# Antibody Fv variants against a glycoside hydrolase family 13 domain

The target was an Actinomycetes glycoside hydrolase family 13 N-terminal domain-containing protein, possibly a single domain of it.

Target sequence: MSDTRPGDPYLLGATWDGQGTNFAVYSSAGAYGGEVVLYLFDDNGRETRVPLAVDCDIWHARVPDVGPGQRYGFRASGPYD

Starting Fv, numbered sequentially along each chain: VH: QVQLQESGPGLVAPSQSLSITCTVSGFSETYHSVNWVRQPPGKGLEWLGMINYYGYTSYNSALKSRLSISKDNSKSQVFLKMNSLHTDDTARYYCARSNYYPFAYWGQGTTLTVSS VL: DIVLTQSPASLSASVGETVTITCRASGNVYYLLAWYQQKQGKSPQLLVYSISNLADGVPSRFSGSGSGTQYSLKINSLQPEDFGSYYCQHADDYDRTFGGGTKLEIK

The two are predicted to dock like this:
């Protein structure tokens, strides 16, 4: 896939430290050829896609300059969408 | 719609301090940061620093000792202060809003000339 | 402390030509690479983020690509409004860095 900045897969959920946010979420989508993508939404509903790394079904990334008050979501993509 | 506008002194003498204001209009409850970028005449873009939604700051390491960024949320303003000005600091100064990292919204910039 | 080296520094081309601008990173940028367009006398505008995602409103004749330390912005079928300067940019937790820029001029 792409060179995603890896997060800490042991910090499940969204963990902010003042400079950025660790995201980690469990999904078996990879076993079915899918992937999980983090989406960030602005005030106008624009989407920014953030690719995730995966380790043992935990999808994760370190995302700079994202903190509390950021609207976000995860979407699995692939055969089972 | 988010708009940014810079205002500053235009002309400042060497060794003095700069203060530029970025006024942000358009309502936003979404997390975002404000960045400062400068561009000397005929040259490229240089990131100076940023202040995030909660007031955390980061600075260009080469300029950090001379820079201070602050904000006043009640006025929707972000301030850039730079001390010990040199003629090399002559540039157009921009503020830009970011979320994640790309700068999606830019002000028109304000020109600073540092001259005796 | 990533350094971005753009090439060429300047480029002349005609309307209708296809051009490619490159950005070489001194280390891993982890998909945190964007491209900006700056027309003469105007503010920069975001074109591409996360290497290849077009910002809203950007024509499909623009495309970004790359991996590792080599990244490119390709402009198919140049239009008169495409002439200007182009900058790549990367980010990490504490820093943002622009490339030196590429000036695209009409031939």
């Amino acid at each position: 896939m792409s060179d995603t900045r890896p997060g800490d897969p042991y910090l499940l959920g969204a963990t902010w430290d003042g400079q950025g946010t660790n995201f980690a979420v469990y999904s078996s989508a990879g076993a079915y050829g899918g992937e999980v993508v983090l989406y960030l939404f602005d005030d106008n509903g624009r989407e920014t896609r953030v690719p995730l790394a995966v380790d043992c079904d935990i999808w994760h990334a370190r995302v700079p300059d994202v903190g509390p008050g950021q609207r976000y979501g995860f979407r699995a993509s692939g055969p089972y969408d | 719609q988010v708009q940014l506008q810079e205002s500053g002194p235009g002309l400042v003498a060497p060794s003095q301090s700069l203060s530029i204001t970025c006024t942000v209009s358009g309502f936003s409850e979404t997390y975002h940061s404000v960045n400062w970028v400068r561009q000397p005449p005929g040259k490229g873009l240089e990131w100076l620093g940023m202040i995030n939604y909660y007031g955390y700051t980061s600075y260009n390491s080469a300029l950090k000792s001379r820079l201070s960024i602050s904000k006043d949320n009640s006025k929707s303003q972000v301030f850039l202060k730079m001390n010990s000005l040199h003629t090399d600091d002559t540039a157009r100064y921009y503020c830009a809003r970011s979320n994640y990292y790309p700068f999606a919204y830019w002000g028109q910039g304000t020109t600073l000339t540092v001259s005796s | 402390d990533i350094v971005l080296t753009q090439s060429p520094a300047s480029l002349s081309a005609s309307v209708g030509e296809t051009v490619t601008i490159t950005c070489r990173a001194s280390g891993n940028v982890y998909y945190l690479l964007a491209w900006y367009q700056q027309k003469q006398g105007k503010s920069p505008q975001l074109l591409v983020y996360s290497i290849s995602n077009l910002a809203d409103g950007v024509p499909s004749r623009f495309s970004g690509s790359g991996s590792g330390t080599q990244y490119s912005l390709k402009i198919n079928s140049l239009q008169p409004e495409d002439f200007g300067s182009y900058y790549c940019q990367h980010a990490d937790d504490y820093d943002r860095t622009f490339g030196g820029g590429t000036k695209l001029e009409i031939k």

All structures and effects on binding are a computational model's estimates, and none was measured.

## Trial 1: heavy-chain Tyr54 to Ile and Arg97 to His, light-chain Asp93 to Met

These swaps were expected to reduce affinity sharply relative to the starting parent sequence. Heavy-chain Tyr54 had rested on target Pro68 and hydrogen-bonded to its backbone, heavy-chain Arg97 had grazed target Asp43, and light-chain Asp93 had formed salt bridges with target Arg5 and Arg62. The variant could not be placed reliably, and no single swap could be blamed.

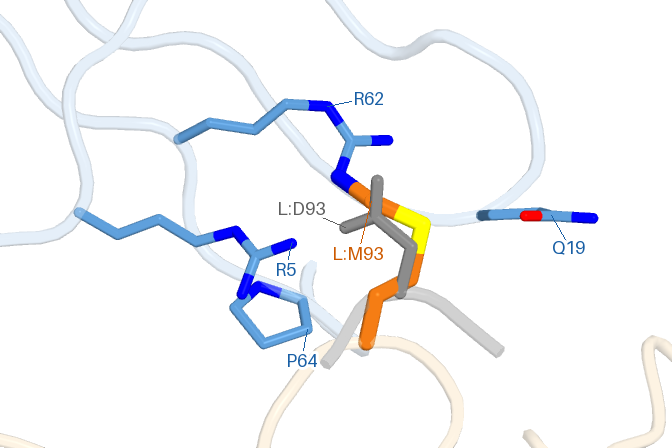
Light-chain Asp93 to Met near target Arg5 and Arg62, with the old side chain gray, the new one orange and target residues blue. Throughout, dashed lines are the polar contacts of just the one model drawn; the text goes by what most predictions agree on, which may be fewer bonds.

## Trial 2: heavy-chain Tyr31 to Val, light-chain Tyr31 to Met and Leu32 to Lys

The predicted effect was strongly negative, and the binding geometry became uncertain. Heavy-chain Tyr31 in CDR-H1 had hydrogen-bonded to target Asp65 and lain along the loop from there to Gln70. Light-chain Tyr31 had contacted target Ser2, Asp3 and Pro51, and light-chain Leu32 had touched target Pro64. Losing aromatic and nonpolar packing plausibly contributed.

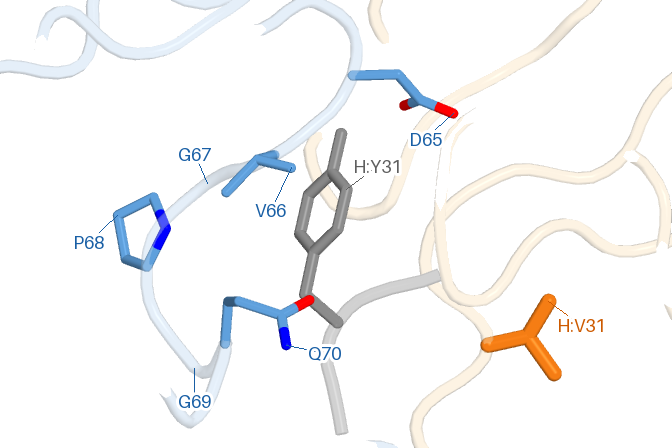
Heavy-chain Tyr31 to Val, overlaid on the parent pose beside target Asp65 through Gln70.

## Trial 3: heavy-chain Tyr100 to Arg

Arg at this CDR-H3 position came out behind in the prediction. Tyr100 had sat against target Leu40, Thr48, Val50, Val63 and Pro64, with a main-chain hydrogen bond to Asp65. No dependable pose emerged, but a flexible, charged side chain probably suited this largely nonpolar patch poorly.

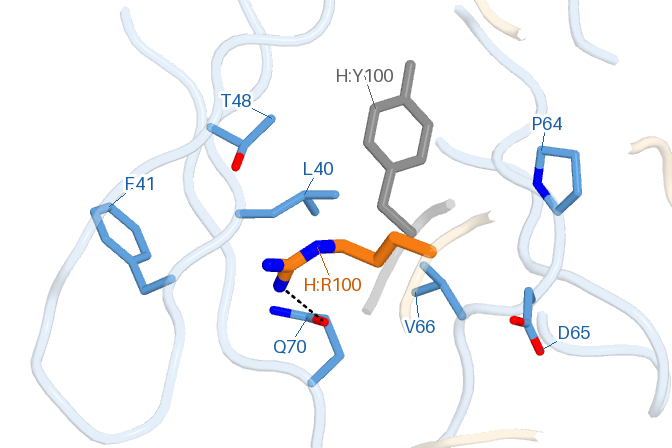
Heavy-chain Tyr100 to Arg near target Leu40, Thr48, Pro64 and Asp65.

## Trial 4: heavy-chain Tyr31 to Lys and Ser58 to Gln, light-chain Asn28 to Ser

This combination was expected to reduce affinity, and its placement was unresolved. Heavy-chain Ser58 had made no consistent target contact, and light-chain Asn28 had only brushed target Asp3. Removing the heavy-chain Tyr31 ring from the target's Asp65 loop was therefore the likeliest cause, although it was not isolated here.

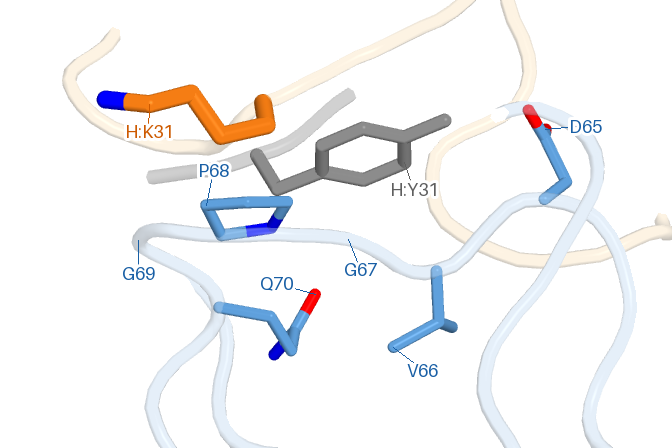
Heavy-chain Tyr31 to Lys beside target Asp65 through Gln70.

## Trial 5: light-chain Asp93 to Tyr

Tyr in place of this CDR-L3 aspartate fell far behind in the prediction. Asp93 had paired with target Arg5 and Arg62, whereas the variant had no trustworthy pose. Either lost charge or added bulk could have been responsible.

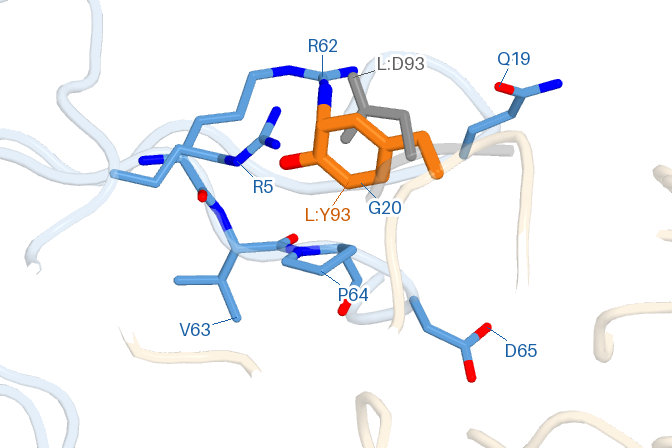
Light-chain Asp93 to Tyr near target Arg5, Gln19 and Arg62.

## Trial 6: heavy-chain Arg97 to Asp

The charge reversal had a large negative predicted effect and left the complex poorly defined. Arg97 had made only marginal contact with target Asp43, too little to explain the result. An acid may have repelled Asp43, or Arg97 may have supported the base of CDR-H3.

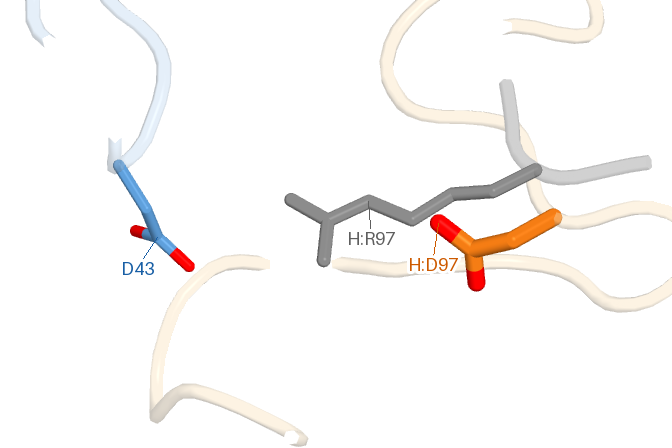
Heavy-chain Arg97 to Asp near target Asp43.

## Trial 7: heavy-chain Asn99 to Lys, light-chain Tyr30 to Gly and Ala91 to Val

Together, these swaps were expected to reduce affinity. Heavy-chain Asn99 had hydrogen-bonded to target Gln70, light-chain Tyr30 had covered target Thr4, Arg5 and Pro6, and light-chain Ala91 had lacked a stable contact. Gly offered no side chain for that packing, but the variant's pose was unreliable and the effects were inseparable.

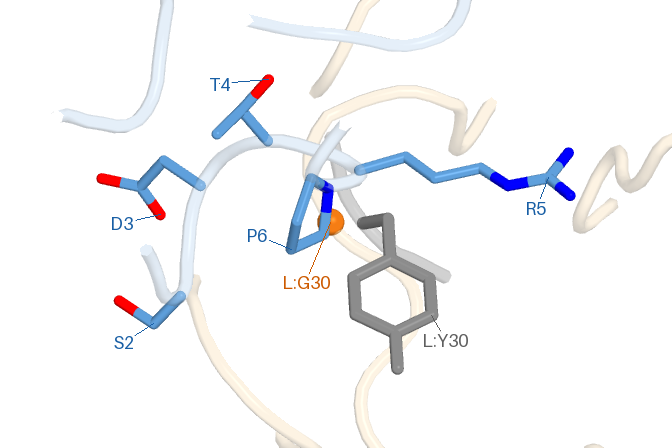
Light-chain Tyr30 to Gly beside target Ser2 through Pro6.

## Trial 8: light-chain Asp93 to Asn

With Asn at this position, the predicted effect was strongly negative and no clear binding mode remained. Asn is nearly the size of Asp but cannot form salt bridges with target Arg5 and Arg62. Lost charge was thus the simplest explanation, and it also fitted the Tyr and Met variants.

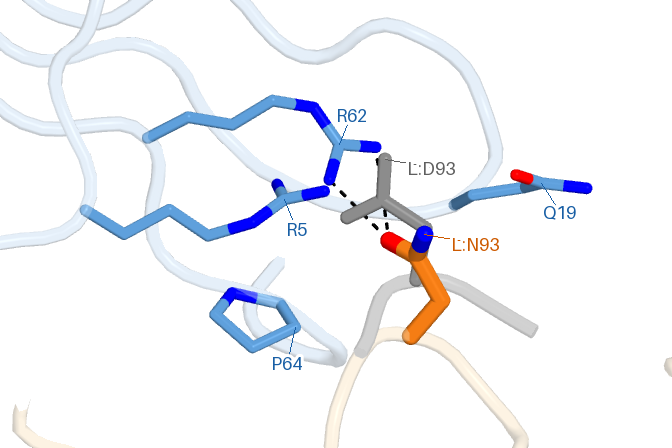
Light-chain Asp93 to Asn near target Arg5 and Arg62.

## Trial 9: light-chain Tyr49 to Leu

Leu at this framework position was expected to enhance affinity, and the variant became the parent sequence. Tyr49 had hydrogen-bonded to the backbone of target Glu47 and leaned on Thr48, while Leu only skimmed Thr48. The contacts did not explain the gain, though a smaller side chain may have eased the fit against this strand.

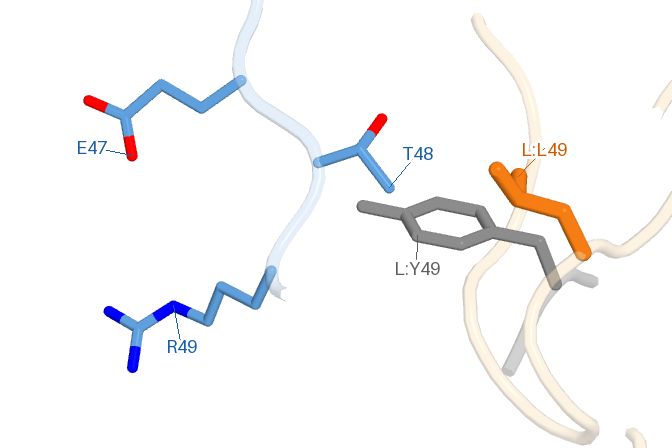
Light-chain Tyr49 to Leu beside target Glu47, Thr48 and Arg49.

## Trial 10: heavy-chain Glu29 to Met and Tyr31 to His, light-chain Asp93 to Asn

The variant came out far behind the new parent sequence in the prediction, without a credible pose. Heavy-chain Glu29 had lightly touched target Asp43 and Gly69, and heavy-chain Tyr31 had engaged the Asp65 loop. Removing the light-chain Asp93 charge had already been damaging alone, so little could be concluded about the heavy-chain swaps.

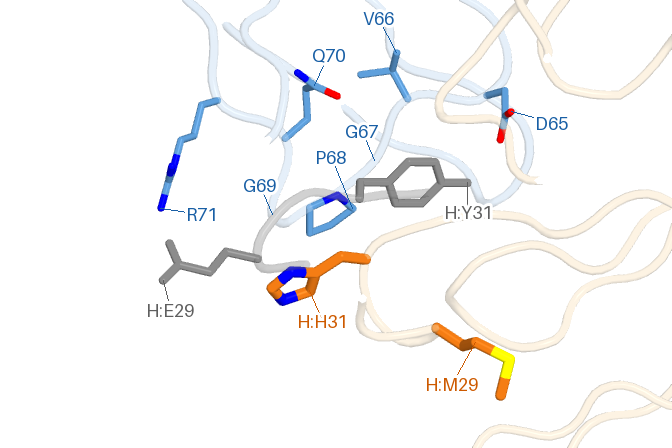
Heavy-chain Tyr31 to His and Glu29 to Met, overlaid on the parent pose beside target Asp65 through Arg71.

## Trial 11: heavy-chain Ser28 to Met and Tyr101 to Gln, light-chain Ile51 to Thr

The predicted effect of this set was negative. Heavy-chain Met28 replaced a hydrogen bond to target Asp43 with simple packing, heavy-chain Gln101 gained a faint contact with target Thr48, and light-chain Thr51 lost one with target Asp3. Hydrogen bonds from the heavy-chain Thr30 backbone to Asp43 and from heavy-chain Asn99 to target Gln70 also disappeared. New packing elsewhere, including on target Arg5, apparently did not compensate.

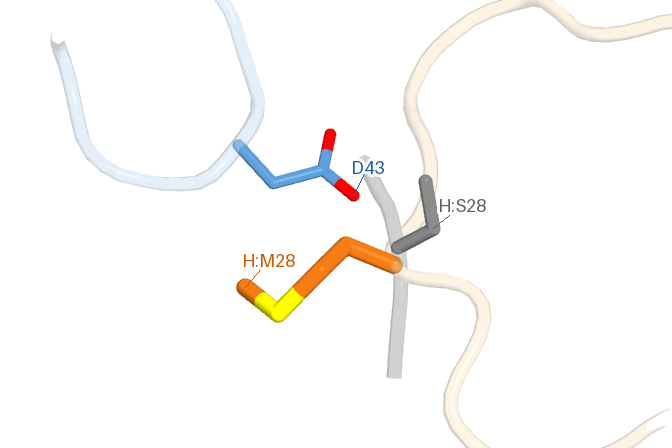
Heavy-chain Ser28 to Met near target Asp43.

## Trial 12: heavy-chain Tyr54 to Trp

Enlarging this CDR-H2 ring was expected to reduce affinity. Trp kept the tyrosine's contacts with target Trp16 and Pro68, including the hydrogen bond, and also reached Val66 and Gly67. However, heavy-chain Tyr31 lost its hold on target Asp65, and the heavy-chain Thr30 backbone lost its bond to target Asp43. The extra bulk may have displaced CDR-H1.

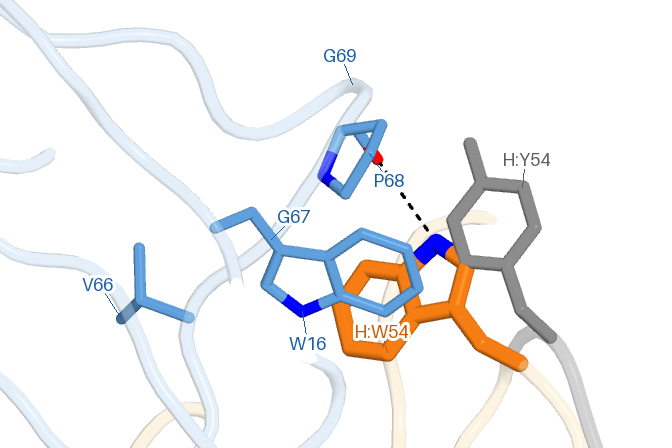
Heavy-chain Tyr54 to Trp near target Trp16, Val66, Gly67 and Pro68.

## Trial 13: heavy-chain Phe27 to Pro, Tyr56 to Leu and Tyr100 to His

This variant came out far ahead in the prediction and became the parent sequence. Pro27 settled against target Asp43, which Phe had only grazed, and Leu56 kept contact with target Gly18 but not Trp16. His100 retained target Leu40 and Val63, gave up Thr48 and added Pro64 and Val66. It hydrogen-bonded to the Pro64 backbone, while the main-chain bond to Asp65 was lost.

Heavy-chain Ser28 now bonded to target Asp43 through its backbone instead of its side chain, and heavy-chain Ser98 lost its bond to target Asp65. A compact ring may have fitted the patch around position 100 better, but no swap could be credited individually.

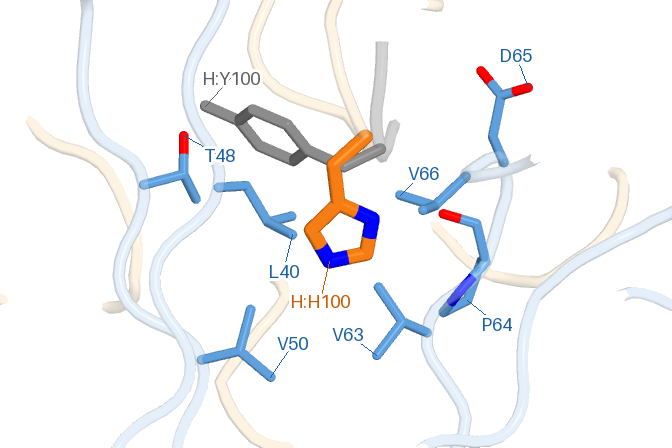
Heavy-chain Tyr100 to His near target Leu40, Val63, Pro64 and Val66.

## Trial 14: heavy-chain Ser98 to Ile and Tyr105 to Trp, light-chain Asp92 to Ser

These swaps were expected to reduce affinity greatly, and the variant's position was indeterminate. Heavy-chain Tyr105 had packed against and hydrogen-bonded to target Asp42, Asn44 and Arg46, a network that Trp, lacking the hydroxyl, might not sustain. Heavy-chain Ser98 and light-chain Asp92 had only skirted target Asp65 and Pro64, respectively, but either swap could have contributed.

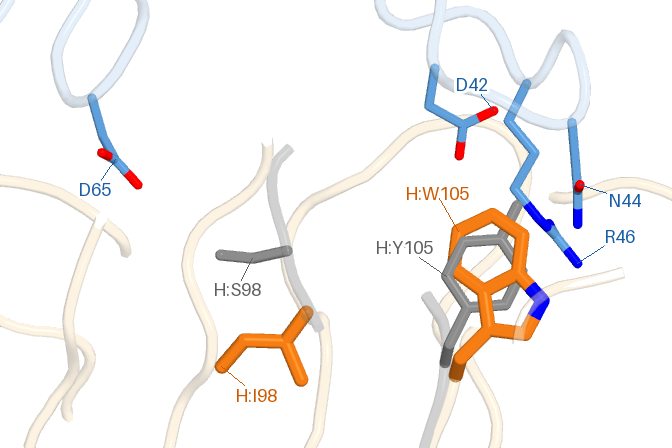
Heavy-chain Tyr105 to Trp and Ser98 to Ile, overlaid on the parent pose near target Asp42, Asn44, Arg46 and Asp65.

## Trial 15: heavy-chain Tyr31 to Lys

On its own, Lys31 had a strongly negative predicted effect. Tyr had hydrogen-bonded to target Asp65 and Gly69 and spanned Asp65, Val66, Gly67 and Gln70, whereas Lys touched only Gly69 and formed no salt bridge with Asp65. Heavy-chain Asn99 and Tyr105 also lost interactions with target Asp42. The ring and hydroxyl seemed to anchor this region, consistent with the earlier Val, Lys and His variants.

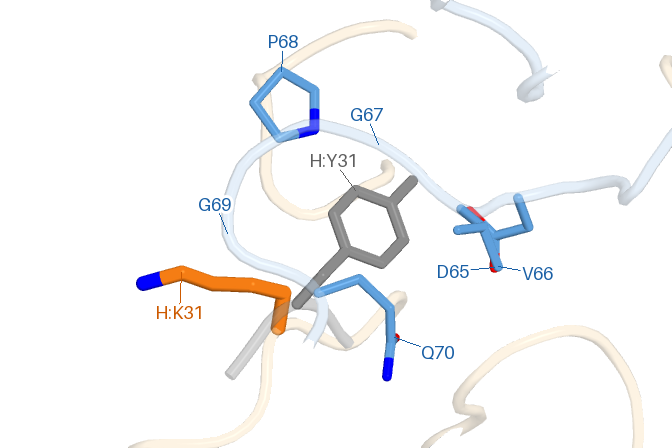
Heavy-chain Tyr31 to Lys beside target Asp65 through Gln70.

## Trial 16: heavy-chain Pro27 to Phe

Restoring Phe left predicted affinity essentially unchanged, and the parent sequence kept Pro. Packing on target Asp43 faded, and the backbones of heavy-chain residues 28 to 30 lost their hydrogen bonds to it. These contacts appeared dispensable, suggesting that the gain in trial 13 came mainly from heavy-chain Leu56, His100 or both.

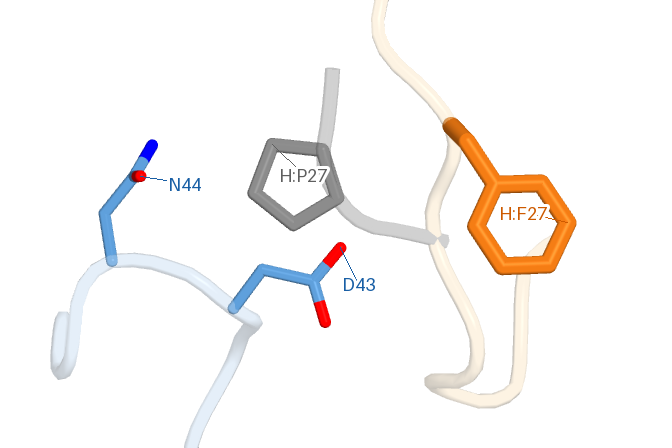
Heavy-chain Pro27 to Phe near target Asp43 and Asn44.

## Trial 17: light-chain Ser50 to Phe

Phe at this CDR-L2 position finished far behind in the prediction. Ser50 had hydrogen-bonded to the backbone of target Arg49, whereas Phe pressed against Thr48, Val50 and Val63. The pose shifted, gaining contacts with target Pro6 and Asp65 but losing CDR-H1 contacts with Asp43. The ring was probably too large for the original arrangement.

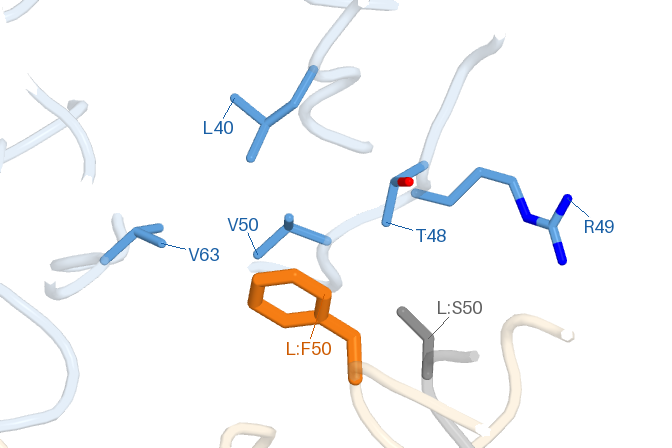
Light-chain Ser50 to Phe near target Thr48, Arg49, Val50 and Val63.

## Trial 18: light-chain Ser50 to Met

Met here was expected to reduce affinity, though less than Phe. It lay against target Thr48 and Arg49 but lacked the serine's hydrogen bond. Both swaps suggested that this strand preferred a small polar neighbor to added nonpolar surface.

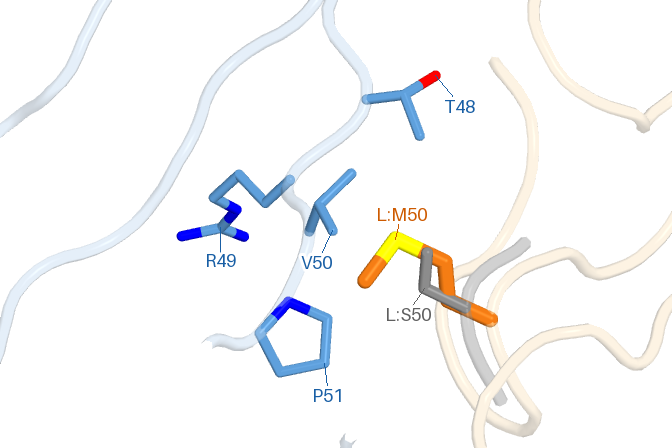
Light-chain Ser50 to Met beside target Thr48 through Pro51.

## Final design and target preferences

The best design came from trial 13 and carried light-chain Tyr49 to Leu with heavy-chain Phe27 to Pro, Tyr56 to Leu and Tyr100 to His. It came out far ahead of the start in the prediction, with moderate confidence in its interface.

Final sequence: VH: QVQLQESGPGLVAPSQSLSITCTVSGPSETYHSVNWVRQPPGKGLEWLGMINYYGLTSYNSALKSRLSISKDNSKSQVFLKMNSLHTDDTARYYCARSNHYPFAYWGQGTTLTVSS VL: DIVLTQSPASLSASVGETVTITCRASGNVYYLLAWYQQKQGKSPQLLVLSISNLADGVPSRFSGSGSGTQYSLKINSLQPEDFGSYYCQHADDYDRTFGGGTKLEIK

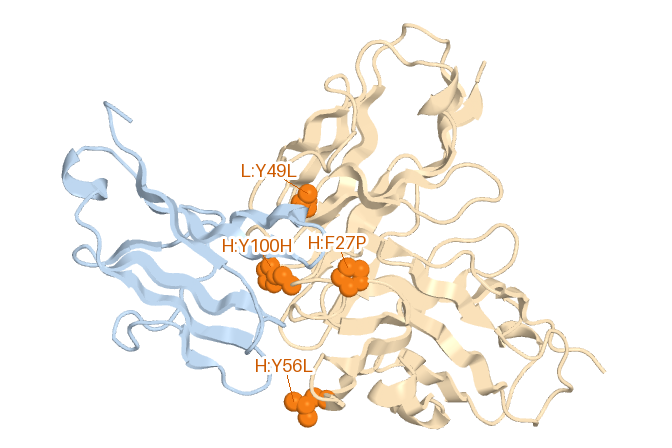
The final complex, with the target pale blue, the binder pale orange and side chains that differ from the start as orange spheres.

The predictions favored an acid at light-chain 93 facing target Arg5 and Arg62, and Arg at heavy-chain 97, which ultimately formed a salt bridge with target Asp43. They favored Tyr at heavy-chain 31 along the target's Asp65 loop, with heavy-chain Ser33 and light-chain Arg96, both untested, also engaging Asp65. Beside target Thr48 and Arg49, they preferred Leu at light-chain 49 and a small hydrogen-bonding Ser at light-chain 50.

Support for heavy-chain His100 against target Leu40 and Val63, Leu56 near target Gly18, and Tyr105 beside target Asp42, Asn44 and Arg46 came only from combined swaps. Heavy-chain 27 tolerated Pro or Phe. The predictions disfavored neutralizing light-chain Asp93, reversing the heavy-chain Arg97 charge, placing long cationic side chains at heavy-chain 31 or 100, and adding bulk at heavy-chain 54 or light-chain 50, even where it brought new contacts.